The target was a DUF5615 domain-containing protein from Halobacteria, or possibly one domain of it: MRILCDQNVPAKYVAAFRDADGVTVATVEDELEHDTADAEIAAHAERNQWVVFTNDEDFFVAGGNHGLLLFDQIEDPQPGDIVQAAQQINEVYANPSEIVESIPGNWV

The starting binder was a nanobody (VHH) of 121 residues: QVQLVETGGGSVQAGDSLTLSCAASERIDSFRVMGWYRQVPGKEREPVAALRWRDDRTNYADSVEGRFTISRDNAKNTMYLRMSSLKPEDTAVYYCAALVRVDEHDLKGYWGQGTQVTVSS

Folding the sequences together gives this model.
């Protein structure tokens, strides 16, 4: 699974994805300019088959046909639960662009 | 499961107005974000308009800004896209979509079946 972390994703989640089996992770800062608009991030994700990982629900309507993993910053979920949920979702979805899920959600 | 049903599509002339409706099978006060997308065959789906449920903030694609208005009527469980000053390049299948909180921990995305809008010159 190819995961693109939005600018606001805490470093602990990026680090957990980097350590995870079967996950390729990048940040928007690695791929694009600092002030890139959400619509351009979404278009980049579609072109490069990234699943966007973010706390920003507005990515659901930002454009592009890309997968979306949403987390709740206020709940401050455990990084291990985030990775486990993403890995389980990857087992269920044949097409990553169809993913729209909250994690950890009910996956853990 | 939430079902979204678009209505109000049709064939019109350039410069006309048209209002699309999106009826939800469940209460829309659990919605978090909704939007309208459009797709021309052979092209990528593009965003048209979005509405954030909590504060009614709206966003529009540059190509429709000032011509289209997204709105909602919670009492009718219905969302709208009012389209004015229509152009031939607005011809597409229009989809409504919603991100919905389905329980304490889960959000789910739902998509309508689409409605055709055709604008003749």
């Amino acid at each position: 699974m190819r995961i693109l972390c939005d600018q606001n994703v805490p470093a602990k989640y990026v680090a957990a994805f980097r350590d995870a089996d079967g996950v390729t992770v990048a940040t928007v800062e690695d791929e694009l300019e600092h002030d890139t608009a959400d619509a351009e991030i979404a278009a980049h994700a579609e072109r490069n088959q990234w699943v966007v990982f973010t706390n920003d629900e507005d990515f659901f309507v930002a454009g592009g046909n890309h997968g979306l993993l949403l987390f709740d910053q206020i709940e401050d979920p455990q990084p291990g639960d985030i990775v486990q949920a993403a890995q389980q979702i990857n087992e269920v979805y044949a097409n990553p662009s169809e993913i729209v899920e909250s994690i950890p959600g009910n996956w853990v | 499961q939430v079902q979204l049903v678009e209505t109000g599509g049709g064939s019109v002339q350039a410069g006309d107005s048209l209002t699309l409706s999106c009826a939800a099978s469940e209460r829309i006060d659990s919605f978090r974000v909704m939007g309208w997308y459009r797709q021309v065959p052979g092209k990528e789906r593009e965003p048209v308009a979005a509405l954030r449920w909590r504060d009614d903030r709206t966003n529009y694609a540059d190509s429709v800004e000032g011509r289209f208005t997204i709105s909602r009527d919670n009492a009718k469980n219905t969302m709208y896209l009012r389209m004015s000053s229509l152009k031939p390049e607005d011809t597409a299948v229009y989809y409504c979509a919603a991100l919905v909180r389905v329980d304490e921990h889960d959000l789910k995305g739902y998509w309508g079946q689409g409605t055709q809008v055709t604008v003749s010159s």

Residues are numbered sequentially along each chain, without an antibody numbering scheme. The site on the target included a helical stretch bearing acidic Glu57 and Asp58 beside hydrophobic Phe60 and Val61, the loop from Ala62 to Asn65, strand residues Leu70 and Val100 to Ser102, and the loop containing Gly105 and Asn106. The binder's CDR1, CDR2 and framework met the helical side, while CDR3 reached from the target's Phe60 to its Asn106.

All structures and outcomes were computed, and none was measured. Each round applied edits to the best design so far, called the template.

In round 1, introducing A97P/H105R improved predicted binding. Both edits lay in CDR3. Pro97 rested against target Phe60, as alanine had. Arg105 gave up the histidine's backbone hydrogen bond to target Ser102, but bonded to the backbone of target Gly105 and extended its packing to target Asn106. Arginine's reach may have suited this loop, although neither edit was tested alone. The variant became the template.

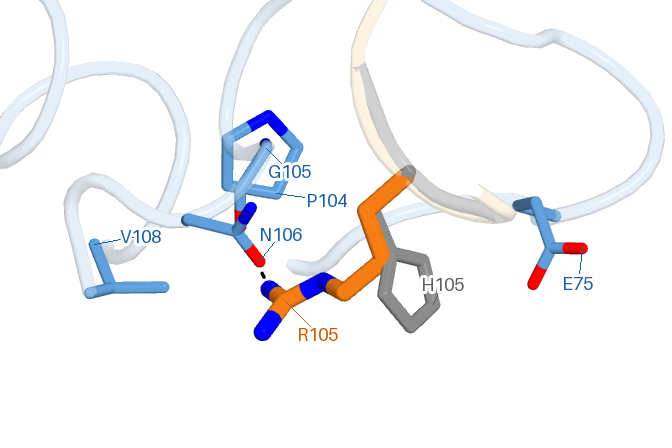
H105R is shown near target Gly105 and Asn106, with the old side chain gray, the new one orange and the target's residues blue. Throughout, dashed lines are the polar contacts of just the one model drawn; only those that persist from model to model count as bonds in the text.

In round 2, R52G/L99N/R105F sharply lowered predicted affinity, and no reliable complex emerged. Arg52 in CDR2 had only grazed target Asp58, but Leu99 in CDR3 had packed against target Glu57, Phe60 and Leu70. Polar asparagine was probably a poor partner for that largely hydrophobic patch, and phenylalanine could not reproduce the side-chain hydrogen bonding of Arg105. The template was kept.

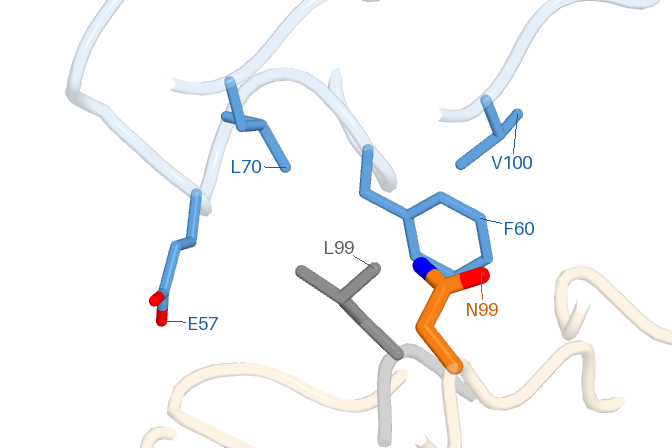
L99N is shown near target Glu57, Phe60 and Leu70, with the variant laid onto the earlier design's pose.

Round 3 tested R32N/V33L/R105H, and the prediction was a large loss of affinity, again without a dependable pose. In CDR1, Arg32 had formed a salt bridge with target Glu57, while Val33 lay against target Glu57 and Val61. Asparagine removed the charge, and leucine moved the side-chain branch farther from the backbone. Since the starting design had accommodated His105, the CDR1 edits were the likelier cause.

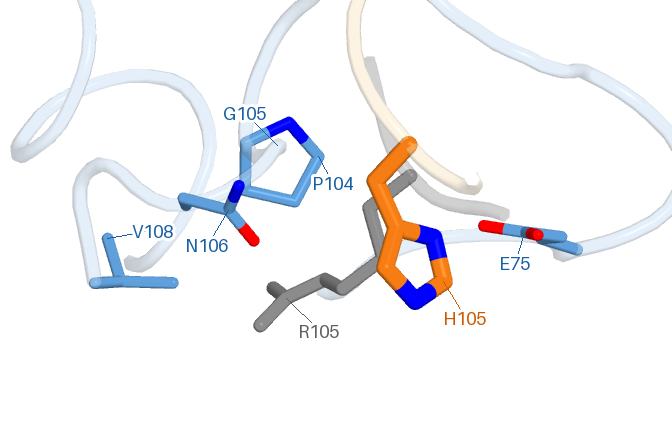
R105H is shown near target Pro104, Gly105 and Asn106.

In round 4, R52N/L99A was predicted to be strongly affinity-reducing, and the binder could not be placed with confidence. Alanine kept position 99 nonpolar but was probably too short to span target Phe60 and Leu70. The simultaneous loss of positive charge near target Asp58 may also have contributed.

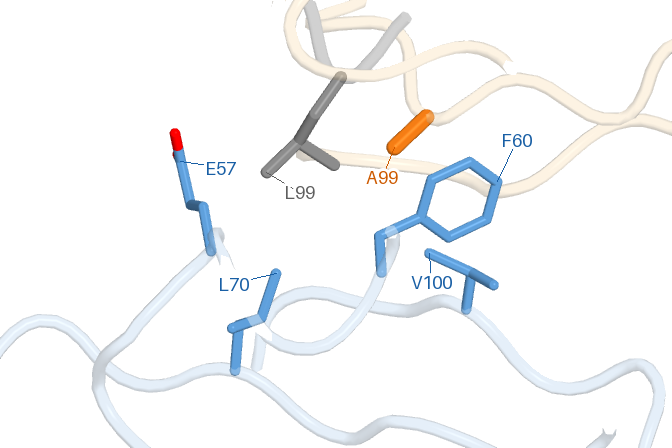
L99A is shown near target Glu57, Phe60 and Leu70.

According to the model, V33I/R52K/D106N in round 5 greatly enhanced binding. Ile33 kept valine's contacts and also reached target Phe60. Lys52 formed a salt bridge with target Asp58, which arginine had only brushed in the template. The binder's new Asn106, in CDR3, retained the hydrogen bonds to the target's Asn106 and added packing against target Gly105.

Elsewhere, the binder's Arg45 and Leu107 gained backbone-to-backbone hydrogen bonds with target Gly64 and Ser102, respectively, and its Lys108 settled against target Glu101. Fuller packing and less negative charge facing an acidic target could both have helped. All three edits were carried into the new template.

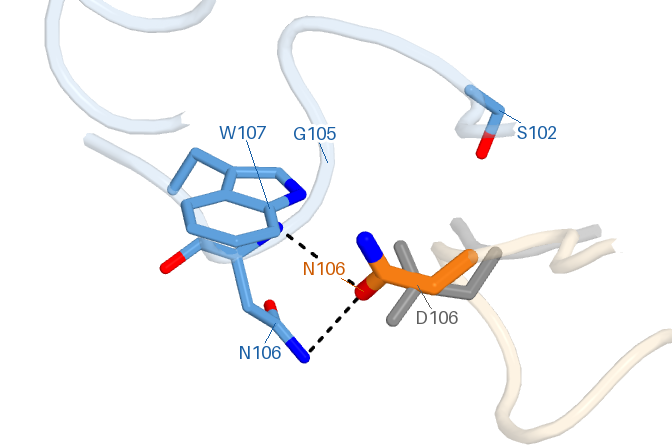
D106N is shown near target Ser102, Gly105, Asn106 and Trp107.

In round 6, the modelled grip of I33L/N106L was far looser than the template's, with no credible pose. Leucine matches isoleucine in size but lacks its β-branch, which may have mattered against target Glu57, Phe60 and Val61. At binder position 106, it removed the amide that had hydrogen-bonded to the target loop.

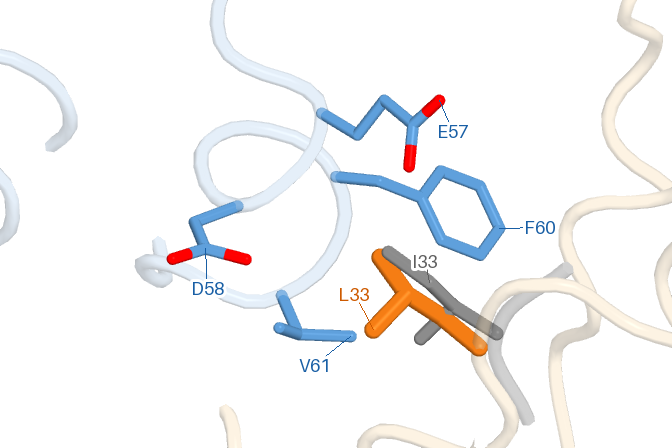
I33L is shown near target Glu57, Phe60 and Val61.

When R105H/L107I was introduced in round 7, predicted binding held about steady. Ile107 preserved leucine's packing and backbone hydrogen bonds with target Ser102. His105 still lay against target Gly105 and Asn106, although arginine's hydrogen bonds to them disappeared, as did the bond from binder Asp103 to target Asn106. Binder Arg32 gained packing against target Glu57. The lost bonds seemed dispensable in this setting, but the template stayed unchanged.

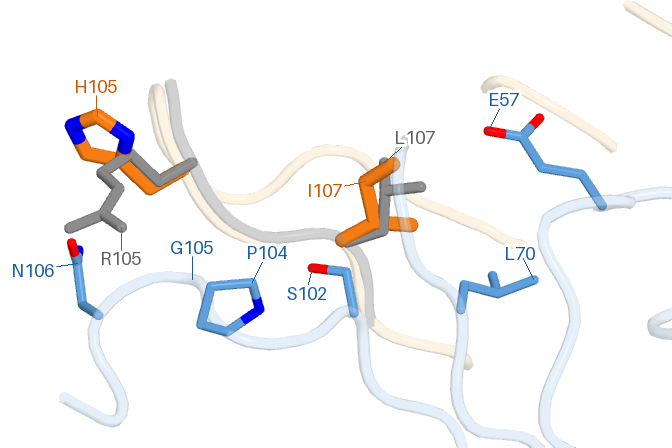
L107I and R105H are shown near target Ser102, Gly105 and Asn106.

Introducing R32K/N106M/Y110I in round 8 cut predicted affinity steeply. Lys32 kept the salt bridge to target Glu57, and position 110 in CDR3 remained at the fringe of target Phe60. Met106 reached target Trp107 but made none of asparagine's hydrogen bonds. Binder Arg105 also lost contact with target Asn106, and binder Ile33 with target Phe60. Added hydrophobic contact apparently did not compensate for the disrupted polar network.

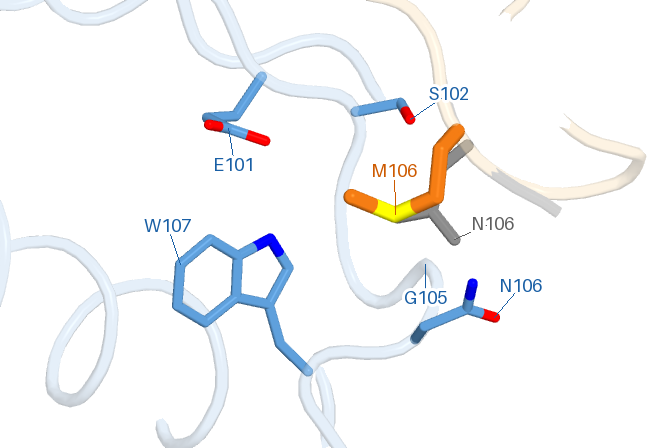
N106M is shown near target Gly105, Asn106 and Trp107.

For D103S/K108Y in round 9, the prediction was a loss of affinity. Of these CDR3 residues, Ser103 dropped aspartate's hydrogen bond to target Asn106. Tyr108 still lay against target Glu101 and found a hydrogen bond to target Tyr93, but could not maintain lysine's salt bridge with the glutamate. Losing that charge pair was a plausible cost.

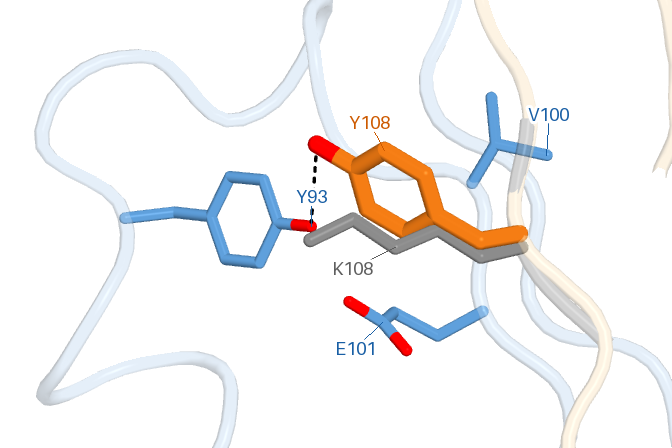
K108Y is shown near target Tyr93, Val100 and Glu101.

In round 10, A98G/L107Y was computed to be affinity-reducing. Position 98 in CDR3 made only glancing contact with target Phe60 before and after. Tyr107 kept the backbone bonds to target Ser102 and reached target Leu70, while binder Leu99 lost its packing against target Glu57. The ring may have crowded its neighbours, or glycine may have loosened the loop.

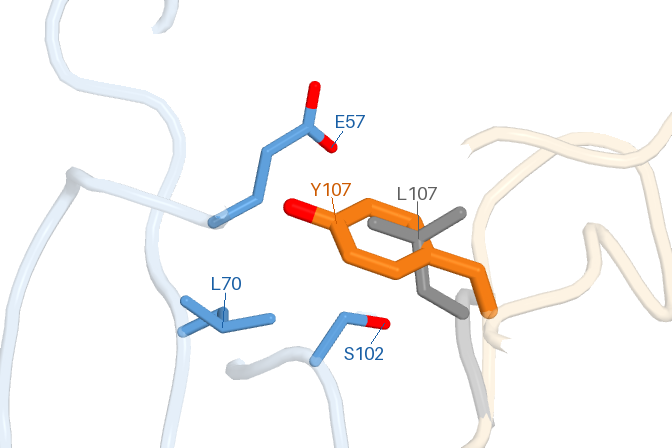
L107Y is shown near target Glu57, Leu70 and Ser102.

The model indicated that A50Q/D103L/K108R in round 11 diminished binding. Gln50 in CDR2 took over alanine's contact with target Val61, and Arg108 preserved the salt bridge to target Glu101. The visible change lay around target Asn106, which lost hydrogen bonds from binder positions 103, 105 and 106. That erosion may have accounted for the decline, but it could not be assigned to one edit.

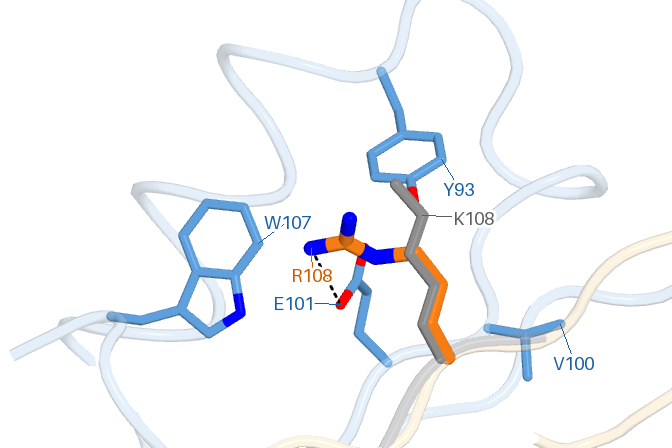
K108R is shown near target Tyr93, Glu101 and Trp107.

In round 12, R32Y/K52R/G109Y had a much looser predicted grip, and the pose shifted. Tyr32 and Arg52 both engaged target Asp56, abandoning the template's salt bridges to target Glu57 and Asp58. Gly109 in CDR3 had paired its backbone with that of target Val100. Tyr109 lost this bond and instead pressed against target Val61, Ala62, Gly63 and Val100, while binder Ile33 left target Glu57 and Phe60. A large ring where there had been no side chain probably helped displace the binder.

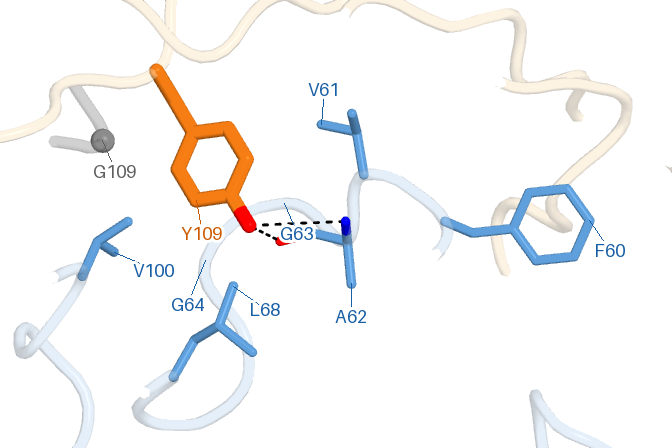
G109Y is shown near target Val61, Ala62, Gly63 and Val100.

With I33L/R105N/K108E in round 13, predicted binding fell heavily and no trustworthy complex was found. Glu108 put a negative charge where lysine had paired with target Glu101, which would be expected to repel it. Asn105 shortened the side chain that had reached target Gly105 and Asn106, and Leu33 once more accompanied the loss of a defined pose.

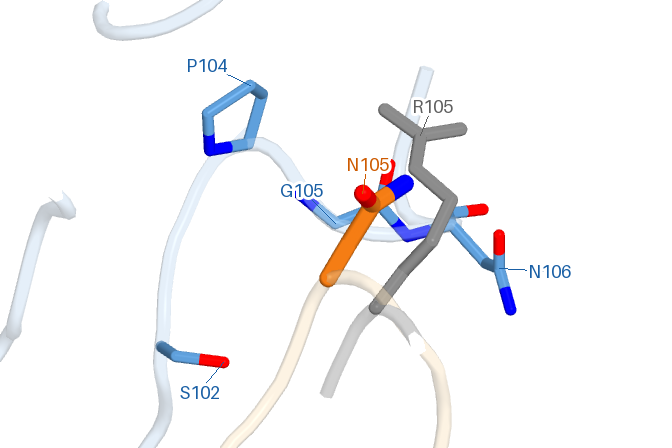
R105N is shown near target Gly105 and Asn106, with the variant laid onto the earlier design's pose.

In round 14, introducing S30N/P97I/D103N raised predicted affinity. Position 30 in CDR1 had no lasting target contact in either form. Ile97 packed against target Phe60, as proline had, and may have covered the ring better. Asn103 removed a negative charge but gave up the hydrogen bond to target Asn106, suggesting that this bond was not essential. Binder Ile33 also lost contact with target Val61, so the contacts did not readily explain the gain. This variant became the template.

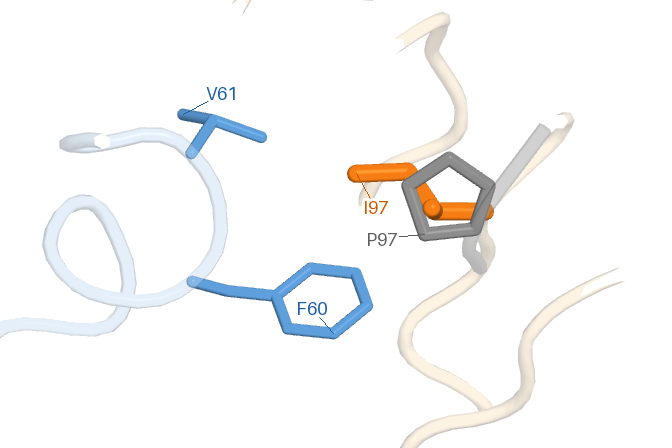
P97I is shown near target Phe60 and Val61.

Round 15 tested A98G/L99F/G109A, for which the prediction was a severe loss of affinity and a different pose. Gly98 made no sustained contact. Phe99 kept target Phe60 and Leu70 but left Glu57 for the strand from Val100 to Ser102. Ala109 lost the backbone pairing with target Val100, bonding instead to target Ser102. Extra bulk at position 99, position 109 or both probably forced CDR3 out of register.

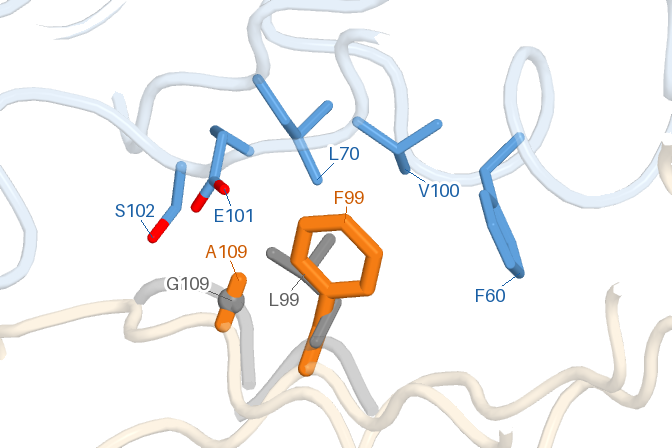
L99F and G109A are shown near target Phe60, Leu70, Val100 and Ser102, with the old binder laid onto the new pose.

In round 16, I97V/G109M was strongly affinity-reducing in the model, and the binder shifted. Val97 no longer held target Phe60. Met109 lay against target Phe60, Val100 and Glu101, without glycine's backbone bond to Val100. Binder framework residue Tyr37 also lost its hydrogen bonds to the backbone of target Phe60 and Gly63. Because even alanine had reached Phe60 from position 97, the bulk of Met109 was a likelier cause than the smaller size of Val97.

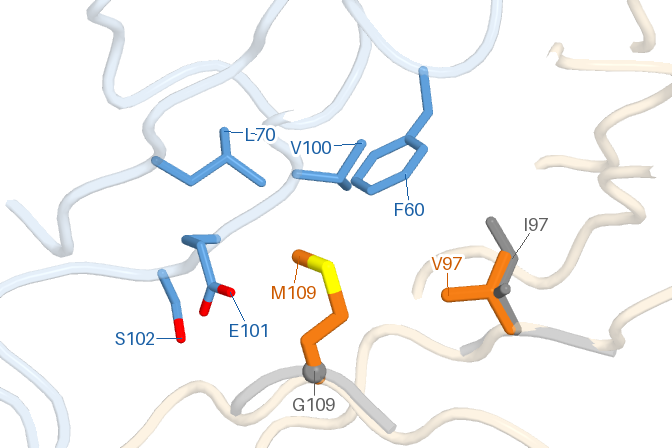
G109M and I97V are shown near target Phe60, Val100 and Glu101, with the old binder laid onto the new pose.

The model suggested that L99N/L107G/Y110D in round 17 greatly weakened binding, leaving the pose undetermined. The edits removed the leucine covering target Phe60 and Leu70, stripped the side chain resting on target Ser102, and put a charge at the edge of target Phe60. Gly107 could in principle still form backbone bonds, but its flexibility may have disfavored them.

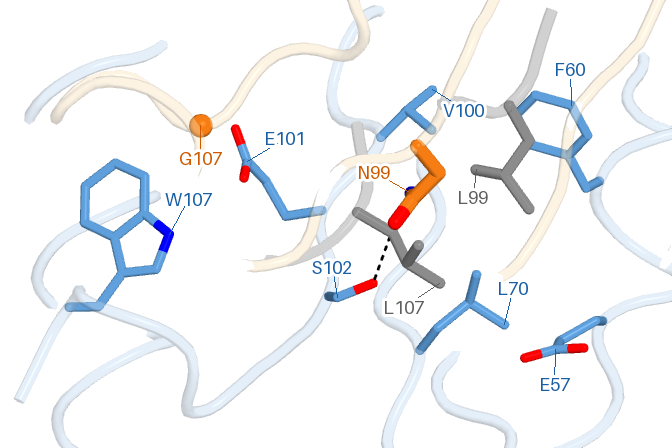
L99N and L107G are shown near target Phe60, Leu70 and Ser102.

In round 18, the predicted grip of R32Q/R105N/N106D was far looser than before. Neutral Gln32 lost the salt bridge and scarcely met target Glu57. Asn105 exchanged arginine's contacts with target Gly105 and Asn106 for a backbone bond to target Ser102. Asp106 still bonded to the target's Asn106, though no longer to its backbone, and binder Lys108 lost its salt bridge to target Glu101. Every edit made the binder more negative, which probably suited this acidic surface poorly.

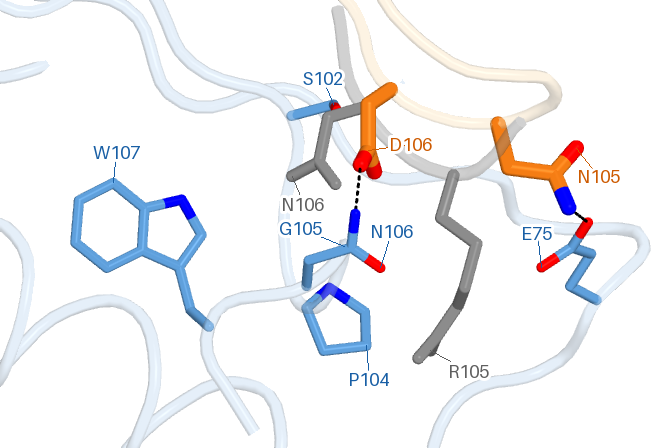
N106D and R105N are shown near target Ser102, Gly105 and Asn106.

The best design overall was the template from round 14, S30N/V33I/R52K/A97I/D103N/H105R/D106N relative to the start. It had a confidently modelled interface and was predicted to bind far better than the starting nanobody.

Its sequence was: QVQLVETGGGSVQAGDSLTLSCAASERIDNFRIMGWYRQVPGKEREPVAALKWRDDRTNYADSVEGRFTISRDNAKNTMYLRMSSLKPEDTAVYYCIALVRVNERNLKGYWGQGTQVTVSS

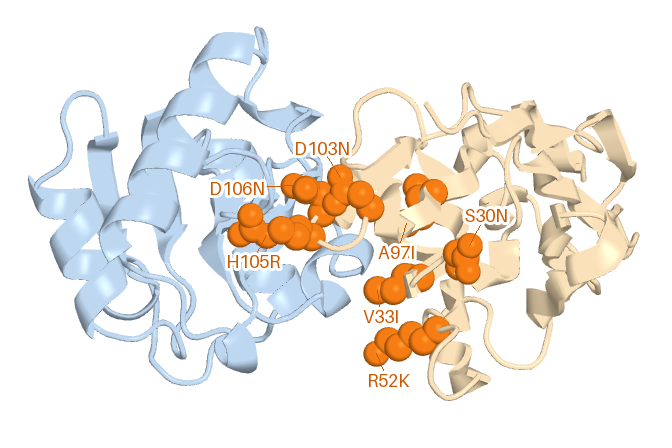
The whole final complex is shown with the target pale blue, the binder pale orange and the side chains that differ from the start as orange spheres.

Although the edits always came in groups, the predictions favored a recognizable arrangement. Binder Ile33, Ile97 and Leu99 gathered aliphatic side chains around target Phe60, while framework Tyr37 and Arg45 held the adjoining target backbone. Binder Arg32, Lys52 and Lys108 supplied positive partners for target Glu57, Asp58 and Glu101, respectively. Along CDR3, Gly109 and Leu107 paired their backbones with target Val100 and Ser102, and isoleucine appeared acceptable at 107. The target's Gly105 and Asn106 were best met by arginine or histidine at binder position 105 and asparagine at 106.

The predictions disfavored every variant that replaced Arg32, Leu99 or Gly109, carried leucine at 33, put a hydrophobic residue at 106, or removed the positive charge at 52 or 108. By these calculations, the target preferred closely fitted packing around Phe60, cations beside its acidic residues, and a CDR3 with no side chain at 109 to obstruct its backbone pairing.